# Fitting a minibinder to an N-acetyltransferase

A methionine, long, flexible and oily, sits between a glutamine and an arginine at the tail of the target, an N-acetyltransferase family protein from Myxococcia. Our starting binder has 80 residues in three helices. All structures and outcomes here are computed, so each verdict reflects a predicted interface rather than a measured affinity.

Target: MDADPAIRSATTADAAAITAIYAWYVENTVVTFEVDPVSAAEMARRIETVLAAHEWLVLERGSEMLGFAYASRFRERAAYAHATESTIYLRHGLEGQRLGGPLYAELARRTFARGYHHLVGAIALPNEPSVRLHERLGFQKAGHLVRIGYKLGRWVDVGNWQLERPQMR

Starting binder: GGDDEDKKMDEKYRKLMLAAWAKAEKLLAEFEEKQEKGEYTQELEDALANKLTDVRLYGALGRDGEAKEFLKKAQEIIDR

Computed backbone of the complex, before any changes:
Amino acid sequence: MDADPAIRSATTADAAAITAIYAWYVENTVVTFEVDPVSAAEMARRIETVLAAHEWLVLERGSEMLGFAYASRFRERAAYAHATESTIYLRHGLEGQRLGGPLYAELARRTFARGYHHLVGAIALPNEPSVRLHERLGFQKAGHLVRIGYKLGRWVDVGNWQLERPQMR
Amino acid sequence: GGDDEDKKMDEKYRKLMLAAWAKAEKLLAEFEEKQEKGEYTQELEDALANKLTDVRLYGALGRDGEAKEFLKKAQEIIDR
């Protein structure tokens, strides 16, 4: 690999590349609870929705997309307006190359800079690499939902990890 | 192993993050003193929080030089 990876904001033109990365996880893993394929057109709509209020970032090397991360609304009721849900995916096969930290850190920086106070990651368990990524960046475990999901013929736990903007008393 | 190397690198960067954050906590105490005296604004608080976010996250990435620069900038914000 000749170029250093770079992080930038996504546009809807990235939908096909993002869909290609996501589709592997949808089909082959419990990492996402998405069960049916997501079209590039639907992904473009999701990108547009996120960018209206939050950040969607892509990690790329030259013209090759290596991963993406975004924040989205945590819950609909108004009191949650300062909280976000955070999401990160790397292209399958790149997970052990330590690419997730810079991408996820930049998402957090930009999300807090927009005035949000929290990121909450949902992790299908077990997933030690994802847990280590979250905890290395300062996320703390905030919840554990036992057998809350069902996919690929098995019940799946979900844990929540929360990062809070530095807080004055 | 790759997994064992990842665990060791994660612990190294976690320790660097905690060291940088310990210095940042002293700045939080100084800012709390400003708050008690009524010398803060929401703009100042937001600017400080954003810069301390940089300290924590760059420390977590093993980028100590940048974390130290962000600590200097956080101090400058307090000194306004």
């Amino acid at each position: 690999m000749d170029a250093d990876p770079a992080i930038r904001s996504a546009t809807t033109a990235d939908a096909a590349a993002i869909t290609a990365i996501y589709a592997w996880y949808v089909e082959n893993t419990v990492v996402t609870f998405e069960v049916d394929p997501v079209s590039a057109a639907e992904m473009a709509r999701r990108i547009e929705t996120v960018l209206a209020a939050h950040e969607w970032l892509v990690l790329e090397r030259g013209s090759e997309m290596l991963g993406f991360a975004y924040a989205s609304r945590f819950r609909e009721r108004a009191a949650y307006a300062h909280a976000t849900e955070s999401t990160i995916y790397l292209r399958h096969g790149l997970e052990g190359q330590r690419l997730g930290g810079p991408l996820y850190a930049e998402l957090a920086r930009r999300t807090f800079a927009r005035g949000y106070h929290h990121l909450v990651g949902a992790i299908a368990l077990p997933n030690e690499p994802s847990v280590r990524l979250h905890e290395r960046l300062g996320f703390q475990k905030a919840g554990h939902l036992v057998r809350i999901g069902y996919k690929l013929g098995r019940w799946v736990d979900v844990g929540n990890w929360q990062l809070e903007r530095p807080q004055m008393r | 192993g790759g997994d064992d190397e990842d665990k060791k690198m994660d612990e190294k960067y976690r320790k660097l993050m905690l060291a940088a954050w310990a210095k940042a906590e002293k700045l939080l105490a100084e800012f709390e003193e400003k708050q008690e005296k009524g010398e803060y604004t929401q703009e100042l608080e937001d600017a400080l929080a954003n810069k301390l976010t940089d300290v924590r996250l760059y420390g977590a990435l093993g980028r100590d030089g940048e974390a130290k620069e962000f600590l200097k900038k956080a101090q400058e914000i307090i000194d306004r």

Each variant is built on the running best and compared with it, and only improvements carry forward.

## The second helix

Binder Leu57 rests against target Ala105, Arg109 and Leu137. To ask a basic question, what does L57Y do to affinity?

Prediction: It reduces it sharply. No reliable binding arrangement emerges, perhaps because tyrosine's ring is too bulky here.

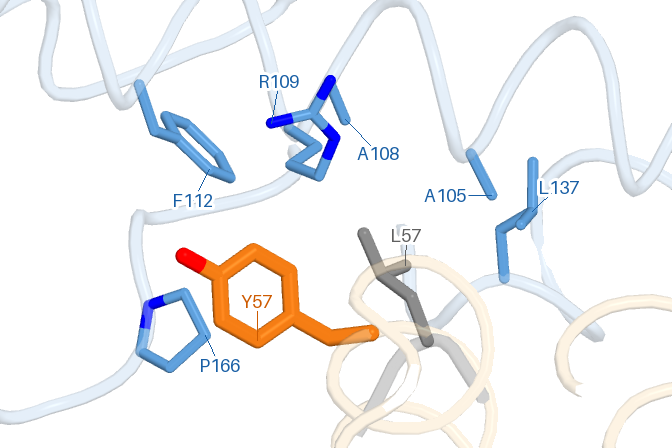
L57Y, with the old side chain gray, the new one orange, and target residues including Ala105, Arg109 and Leu137 blue. These views use one predicted model apiece and draw its polar contacts as dashes; the discussion ignores those that don't recur across predictions.

Binder Ala60 touches target Leu137, while binder Leu61 covers target Gly101, Pro102 and Ala105. Should we expect A60N/L61I to boost binding?

Prediction: No, expect a steep decline. The binder's placement becomes uncertain. Either a polar amide against leucine or isoleucine's different branching could be responsible.

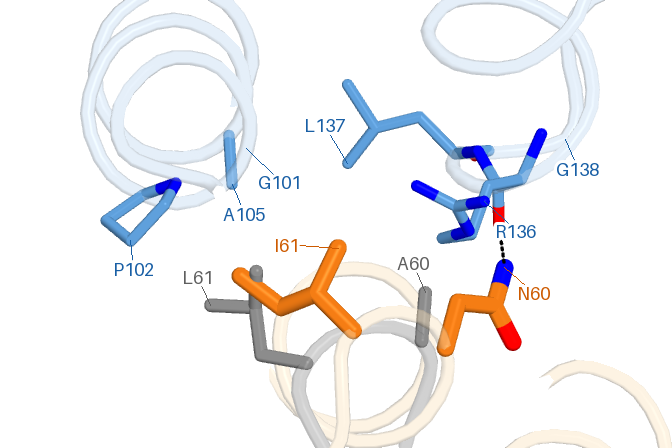
A60N/L61I near target Gly101, Pro102, Ala105 and Leu137.

Binder Ala49 lies against target Arg165. Is binding impaired by A49V?

Prediction: Yes, severely. No convincing complex forms. Valine branches close to the backbone and may crowd this spot.

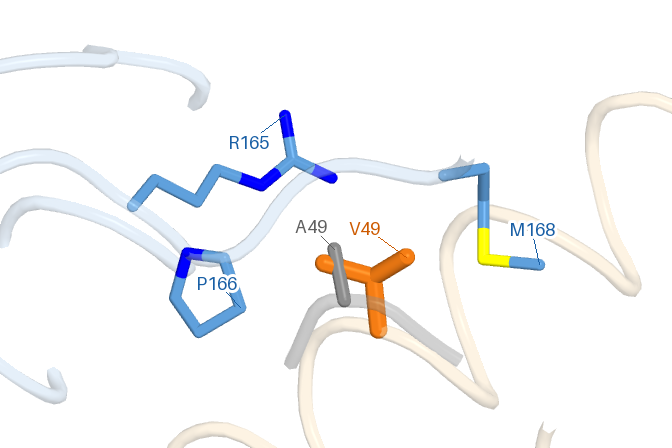
A49V beside target Arg165, Pro166 and Met168.

Binder Asn50 grazes target Phe112 and Ala113, while Asp79, in the binder's third helix, has no lasting partner. What does N50L/D79N do to affinity?

Prediction: It raises it, and this variant becomes the running best. Leu50 settles onto target Phe112 and Ala113, while Asn79 stays unengaged. Binder Tyr13 also gains target Arg98, and binder Arg14 gains target Glu135 and Arg136. Leucine covering a nonpolar patch is the likelier cause, though neither substitution is tested alone.

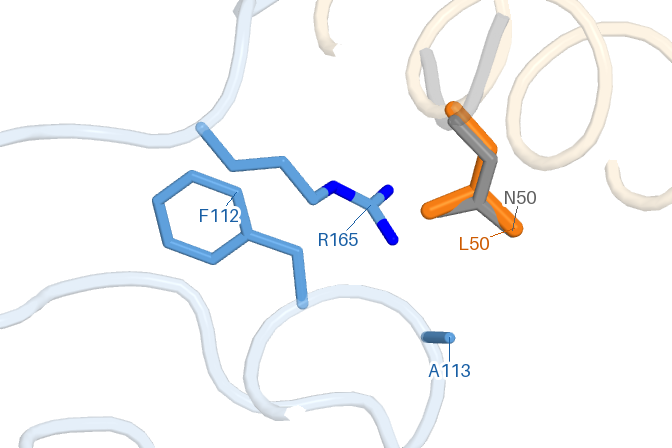
N50L beside target Phe112, Ala113 and Arg165.

## The first helix and its neighbours

Binder Met17 touches target Leu137 and Gly138, and binder Leu61 still covers target Gly101, Pro102 and Ala105. Should we expect M17D/L61V to strengthen binding?

Prediction: No, expect a large drop. Asp17 disengages, whereas Val61 keeps leucine's partners and adds target Leu137. Placing a charge by a nonpolar surface is a plausible cause, but the two effects cannot be separated.

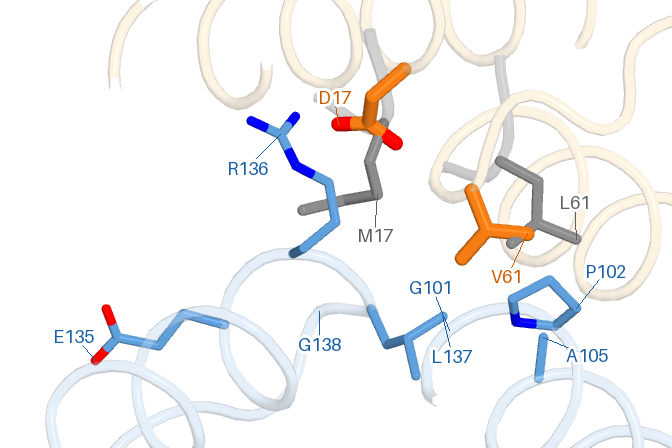
M17D/L61V near target Gly101, Pro102, Ala105, Leu137 and Gly138.

Binder Gln35 only brushes target Met168 and Arg169. Does Q35F impair binding?

Prediction: Yes, greatly. Phe35 finds no stable partner. Although binder Trp21 and Glu32 gain contacts, binder Lys7, Asp10 and Arg14 lose packing along the target helix bearing Arg132 and Arg136. The local contacts do not explain so large a decline.

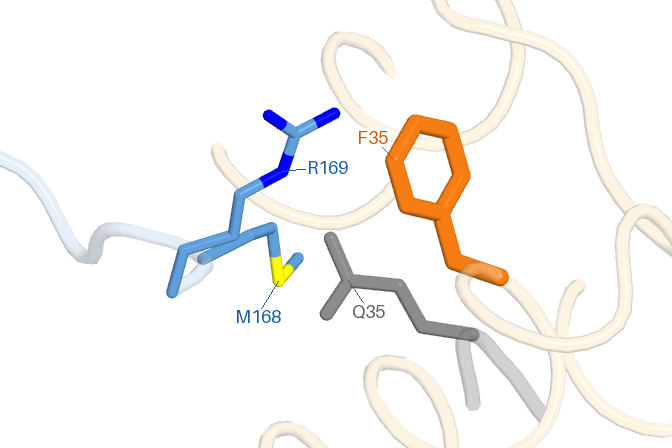
Q35F near target Met168 and Arg169.

Return to binder Met17, against target Leu137 and Gly138. What does M17L do to affinity?

Prediction: It lowers it drastically, leaving no dependable picture of the complex. Leucine is also nonpolar, so methionine's reach and flexibility may matter.

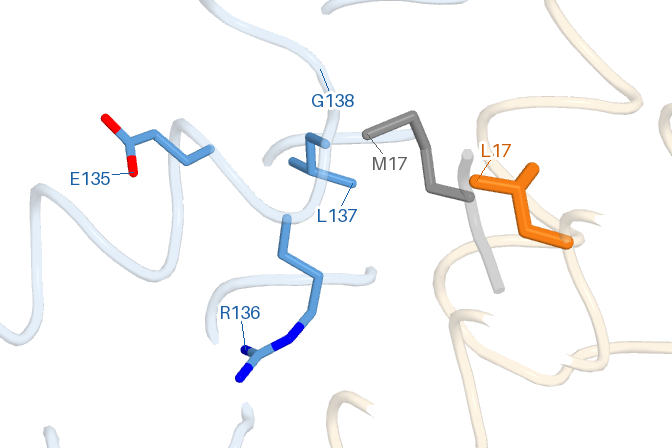
M17L near target Glu135, Arg136, Leu137 and Gly138.

## Around the target's tail

Binder Arg14 leans on target Glu135 and Arg136, and binder Ala49 on target Arg165. Is R14Q/A49I likely to boost binding?

Prediction: No, expect a sharp decline. Ile49 keeps target Arg165 and adds Met168, but Gln14 lets go, and binder Lys7 and Asp10 lose packing. Extra bulk at position 49 may displace the binder, though R14Q could contribute.

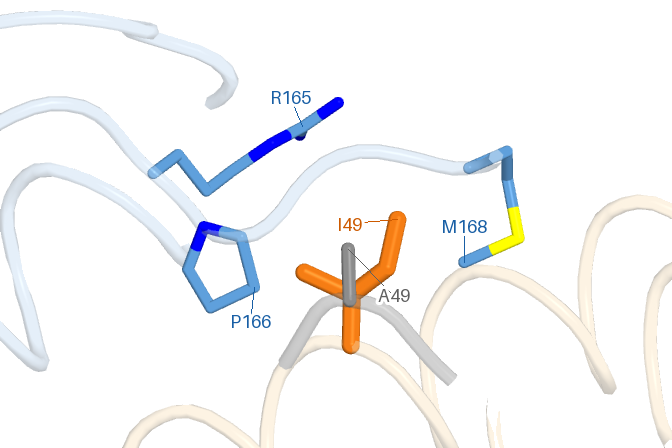
A49I beside target Arg165, Pro166 and Met168.

Binder Leu28 touches target Met168, while binder Leu57 now contacts target Ala105 and Leu137. Is binding impaired by L28N/L57G?

Prediction: Yes, heavily. The binder cannot be placed with confidence. Two hydrophobic side chains are gone, and glycine may also loosen the second helix.

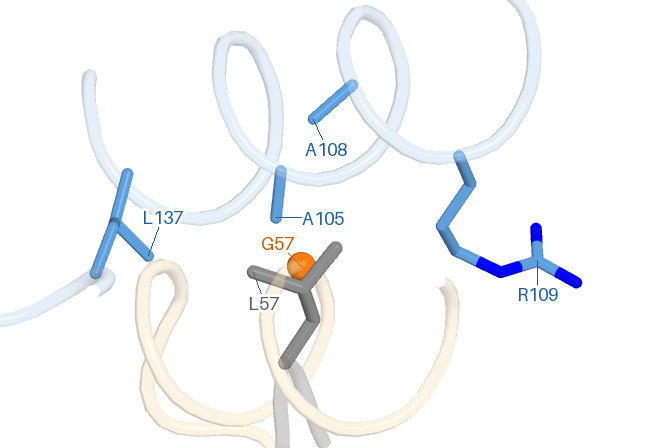
L57G, with the variant overlaid on the earlier design's pose, near target Ala105, Arg109 and Leu137.

Now change only binder Leu28, the neighbour of target Met168. What does L28N do to affinity?

Prediction: It reduces it. Asn28 trades the methionine contact for a hydrogen bond to the backbone of target Gln167, apparently a poor exchange, and binder Arg14 and Met17 lose contacts. The milder decline suggests that L57G adds its own harm in the pair.

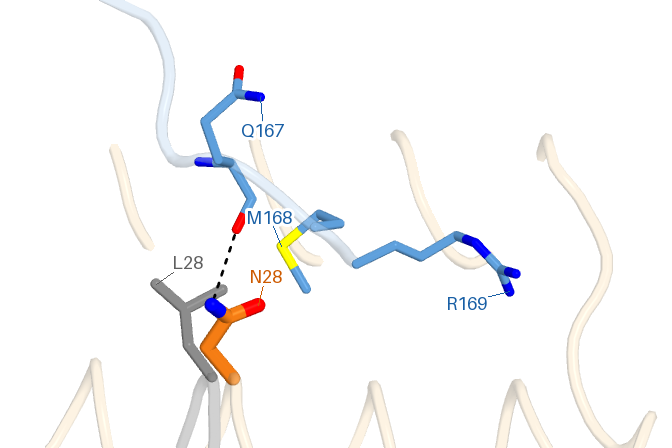
L28N near target Gln167, Met168 and Arg169.

Binder Ala49 still rests on target Arg165. Should we expect a boost from A49M?

Prediction: No, expect a large decline. Met49 reaches target Pro166, Gln167 and Met168 instead, while binder Lys7, Asp10 and Arg14 lose packing. Even an unbranched replacement fares badly, suggesting that size is the problem.

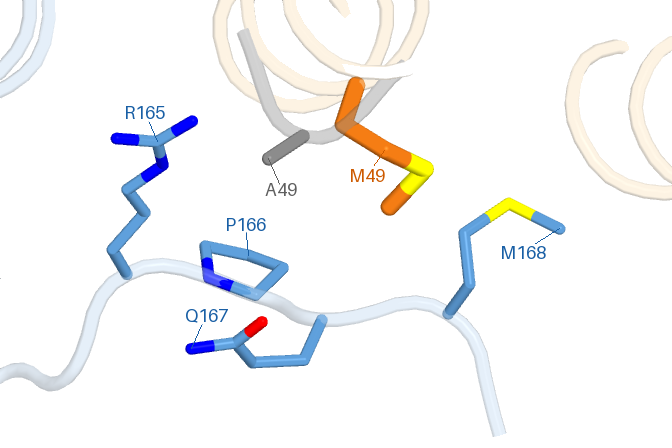
A49M beside target Arg165, Pro166, Gln167 and Met168.

Binder Tyr13 lies against target Arg98 and Arg136, and binder Glu45 against target Met168. Does Y13R/E45M impair binding?

Prediction: Yes, severely. No trustworthy arrangement appears. An arginine facing two others may be repelled, but E45M could share the blame.

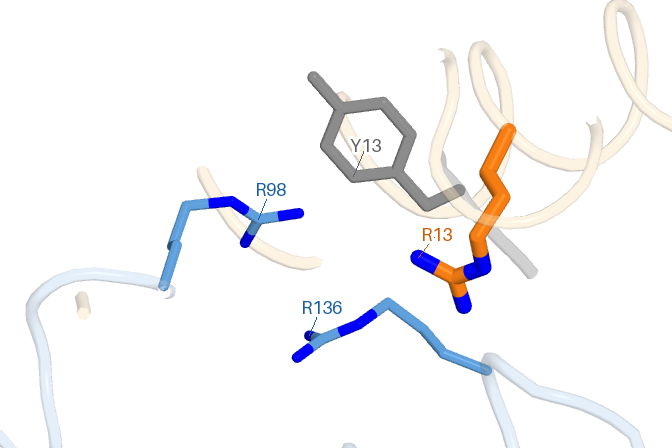
Y13R near target Arg98 and Arg136.

Binder Leu48 also contacts target Met168. What does L48W do to affinity?

Prediction: It raises it, so L48W joins N50L/D79N in the running best. Trp48 spans target Gln167 and Met168, and the binder shifts. Binder Met9 gains target Pro102, binder Tyr58 hydrogen-bonds to target Arg109, and the backbone of binder Leu61 does so to target Arg98. The broad ring and these gains seem to outweigh losses that include binder Asp10's salt bridge to target Arg132.

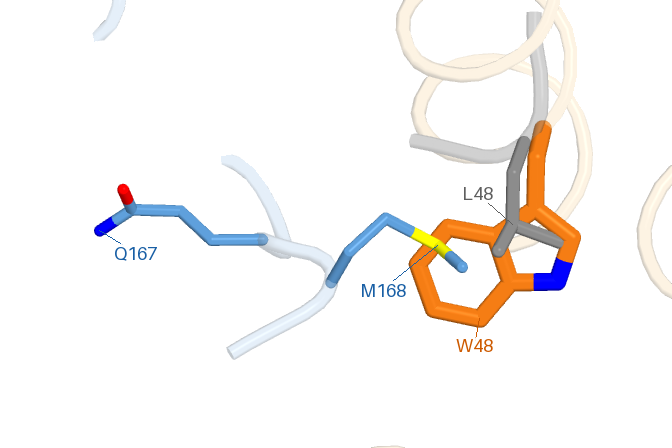
L48W beside target Gln167 and Met168.

## The target's helical face

Binder Leu50 covers target Phe112 and Ala113. Should we expect L50F to improve binding?

Prediction: No, expect a steep fall. The complex loses any well-defined arrangement. A patch that accommodates leucine may lack room for a rigid ring.

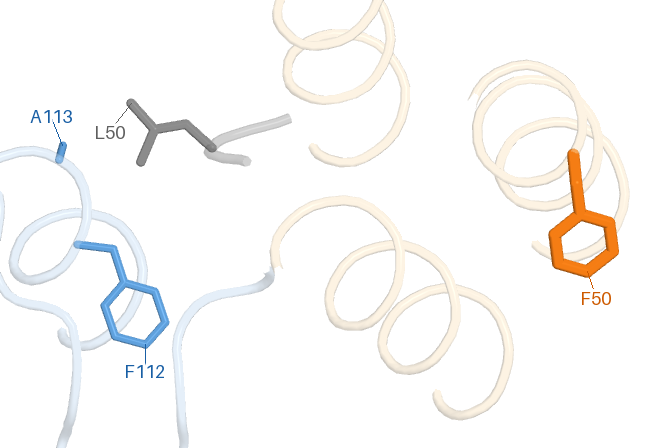
L50F, with the variant overlaid on the earlier design's pose, beside target Phe112 and Ala113.

Binder Glu45 touches target Met168. Binder Leu61 contacts target Gly101, Pro102 and Leu137, besides its backbone bond to target Arg98. Is binding impaired by E45Y/L61H?

Prediction: Yes, greatly. Where the binder sits becomes unclear. Polar histidine may suit leucine's niche poorly, or tyrosine may crowd the target's tail.

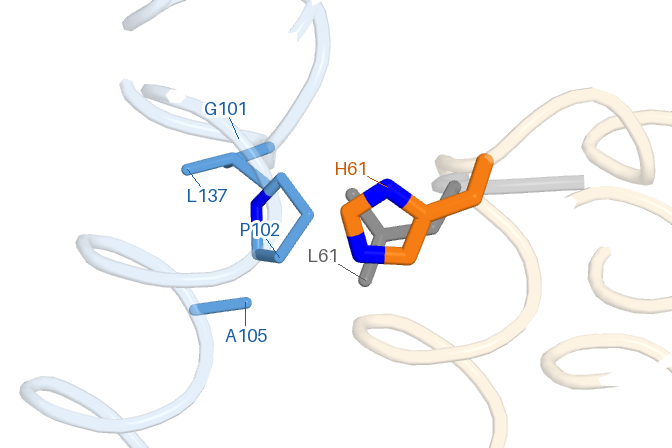
L61H near target Gly101, Pro102, Ala105 and Leu137.

Binder Ala60 now nestles against target Arg136 and Leu137. What does A60Y do to affinity?

Prediction: It reduces it sharply. Tyr60 keeps only target Arg136, the binder moves, and binder Met9 loses target Pro102. The ring probably cannot fit where alanine does.

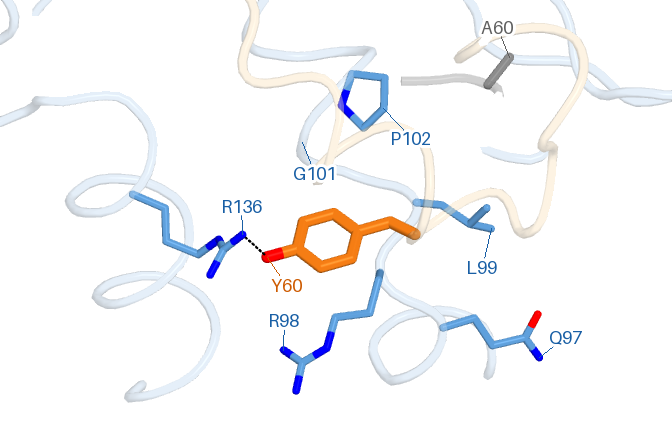
A60Y, with the old binder overlaid on the new pose, near target Arg98, Gly101, Pro102 and Arg136.

## The third helix

Binder Gly65, early in the third helix, has no persistent contact with the target. Should we expect G65P to boost binding?

Prediction: Yes, a boost is likely, and G65P is kept. Pro65 makes no lasting contact either. Binder Ile78 gains target Met168, while binder Arg56 loses its hydrogen bond to the backbone of target Glu164. Proline may stiffen the start of the helix, but the contacts alone do not explain the gain.

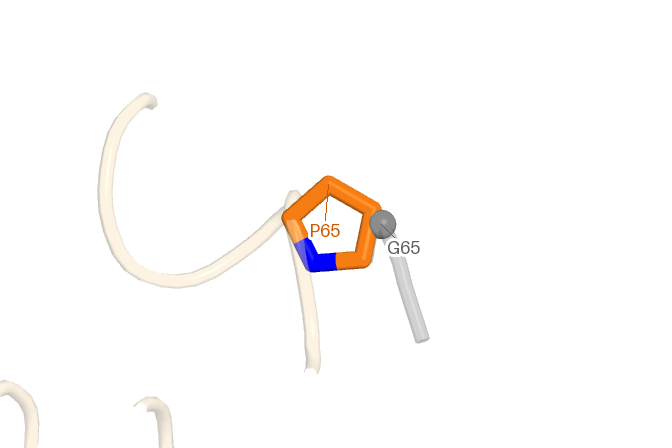
G65P, with no target residue close enough to be drawn.

## The whole interface

The overall best design carries L48W/N50L/G65P/D79N, and its predicted interface is well defined and far better than the starting one.

Final binder: GGDDEDKKMDEKYRKLMLAAWAKAEKLLAEFEEKQEKGEYTQELEDAWALKLTDVRLYGALGRDPEAKEFLKKAQEIINR

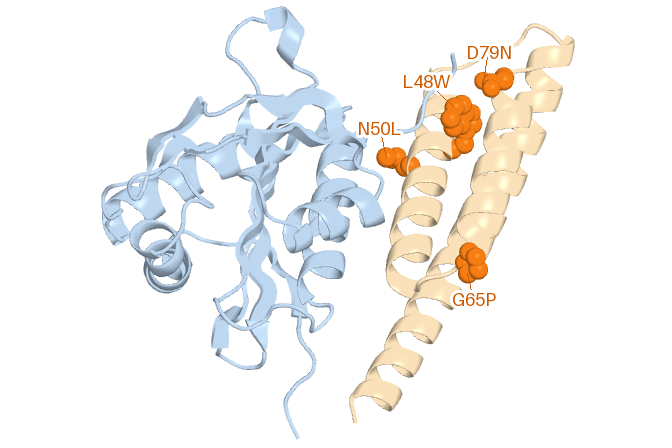
The final complex, with the target pale blue, the binder pale orange, and side chains that differ from the start as orange spheres.

The predictions favor surrounding target Met168, here with binder Phe31, Tyr40, Glu45, Ile78 and the broad ring of Trp48. Along the second helix, they favor moderately sized nonpolar side chains: binder Leu50 on target Phe112 and Ala113, and binder Leu57 and Leu61 around target Ala105 and Leu137. Aspartates complement the target's arginines in the model, though no variant tests them: binder Asp6 and Asp10 pair with target Arg98, binder Asp46 with target Arg165, and binder Asp54 with target Arg109.

The predictions also favor keeping binder Ala49 and Ala60 small, retaining Met17, Leu28 and Gln35, and placing proline at 65. They argue against aromatic rings at binder positions 35, 50, 57 and 60, against trading hydrophobic contacts for polar ones and, more tentatively, against positive charge at 13, facing the target's arginines.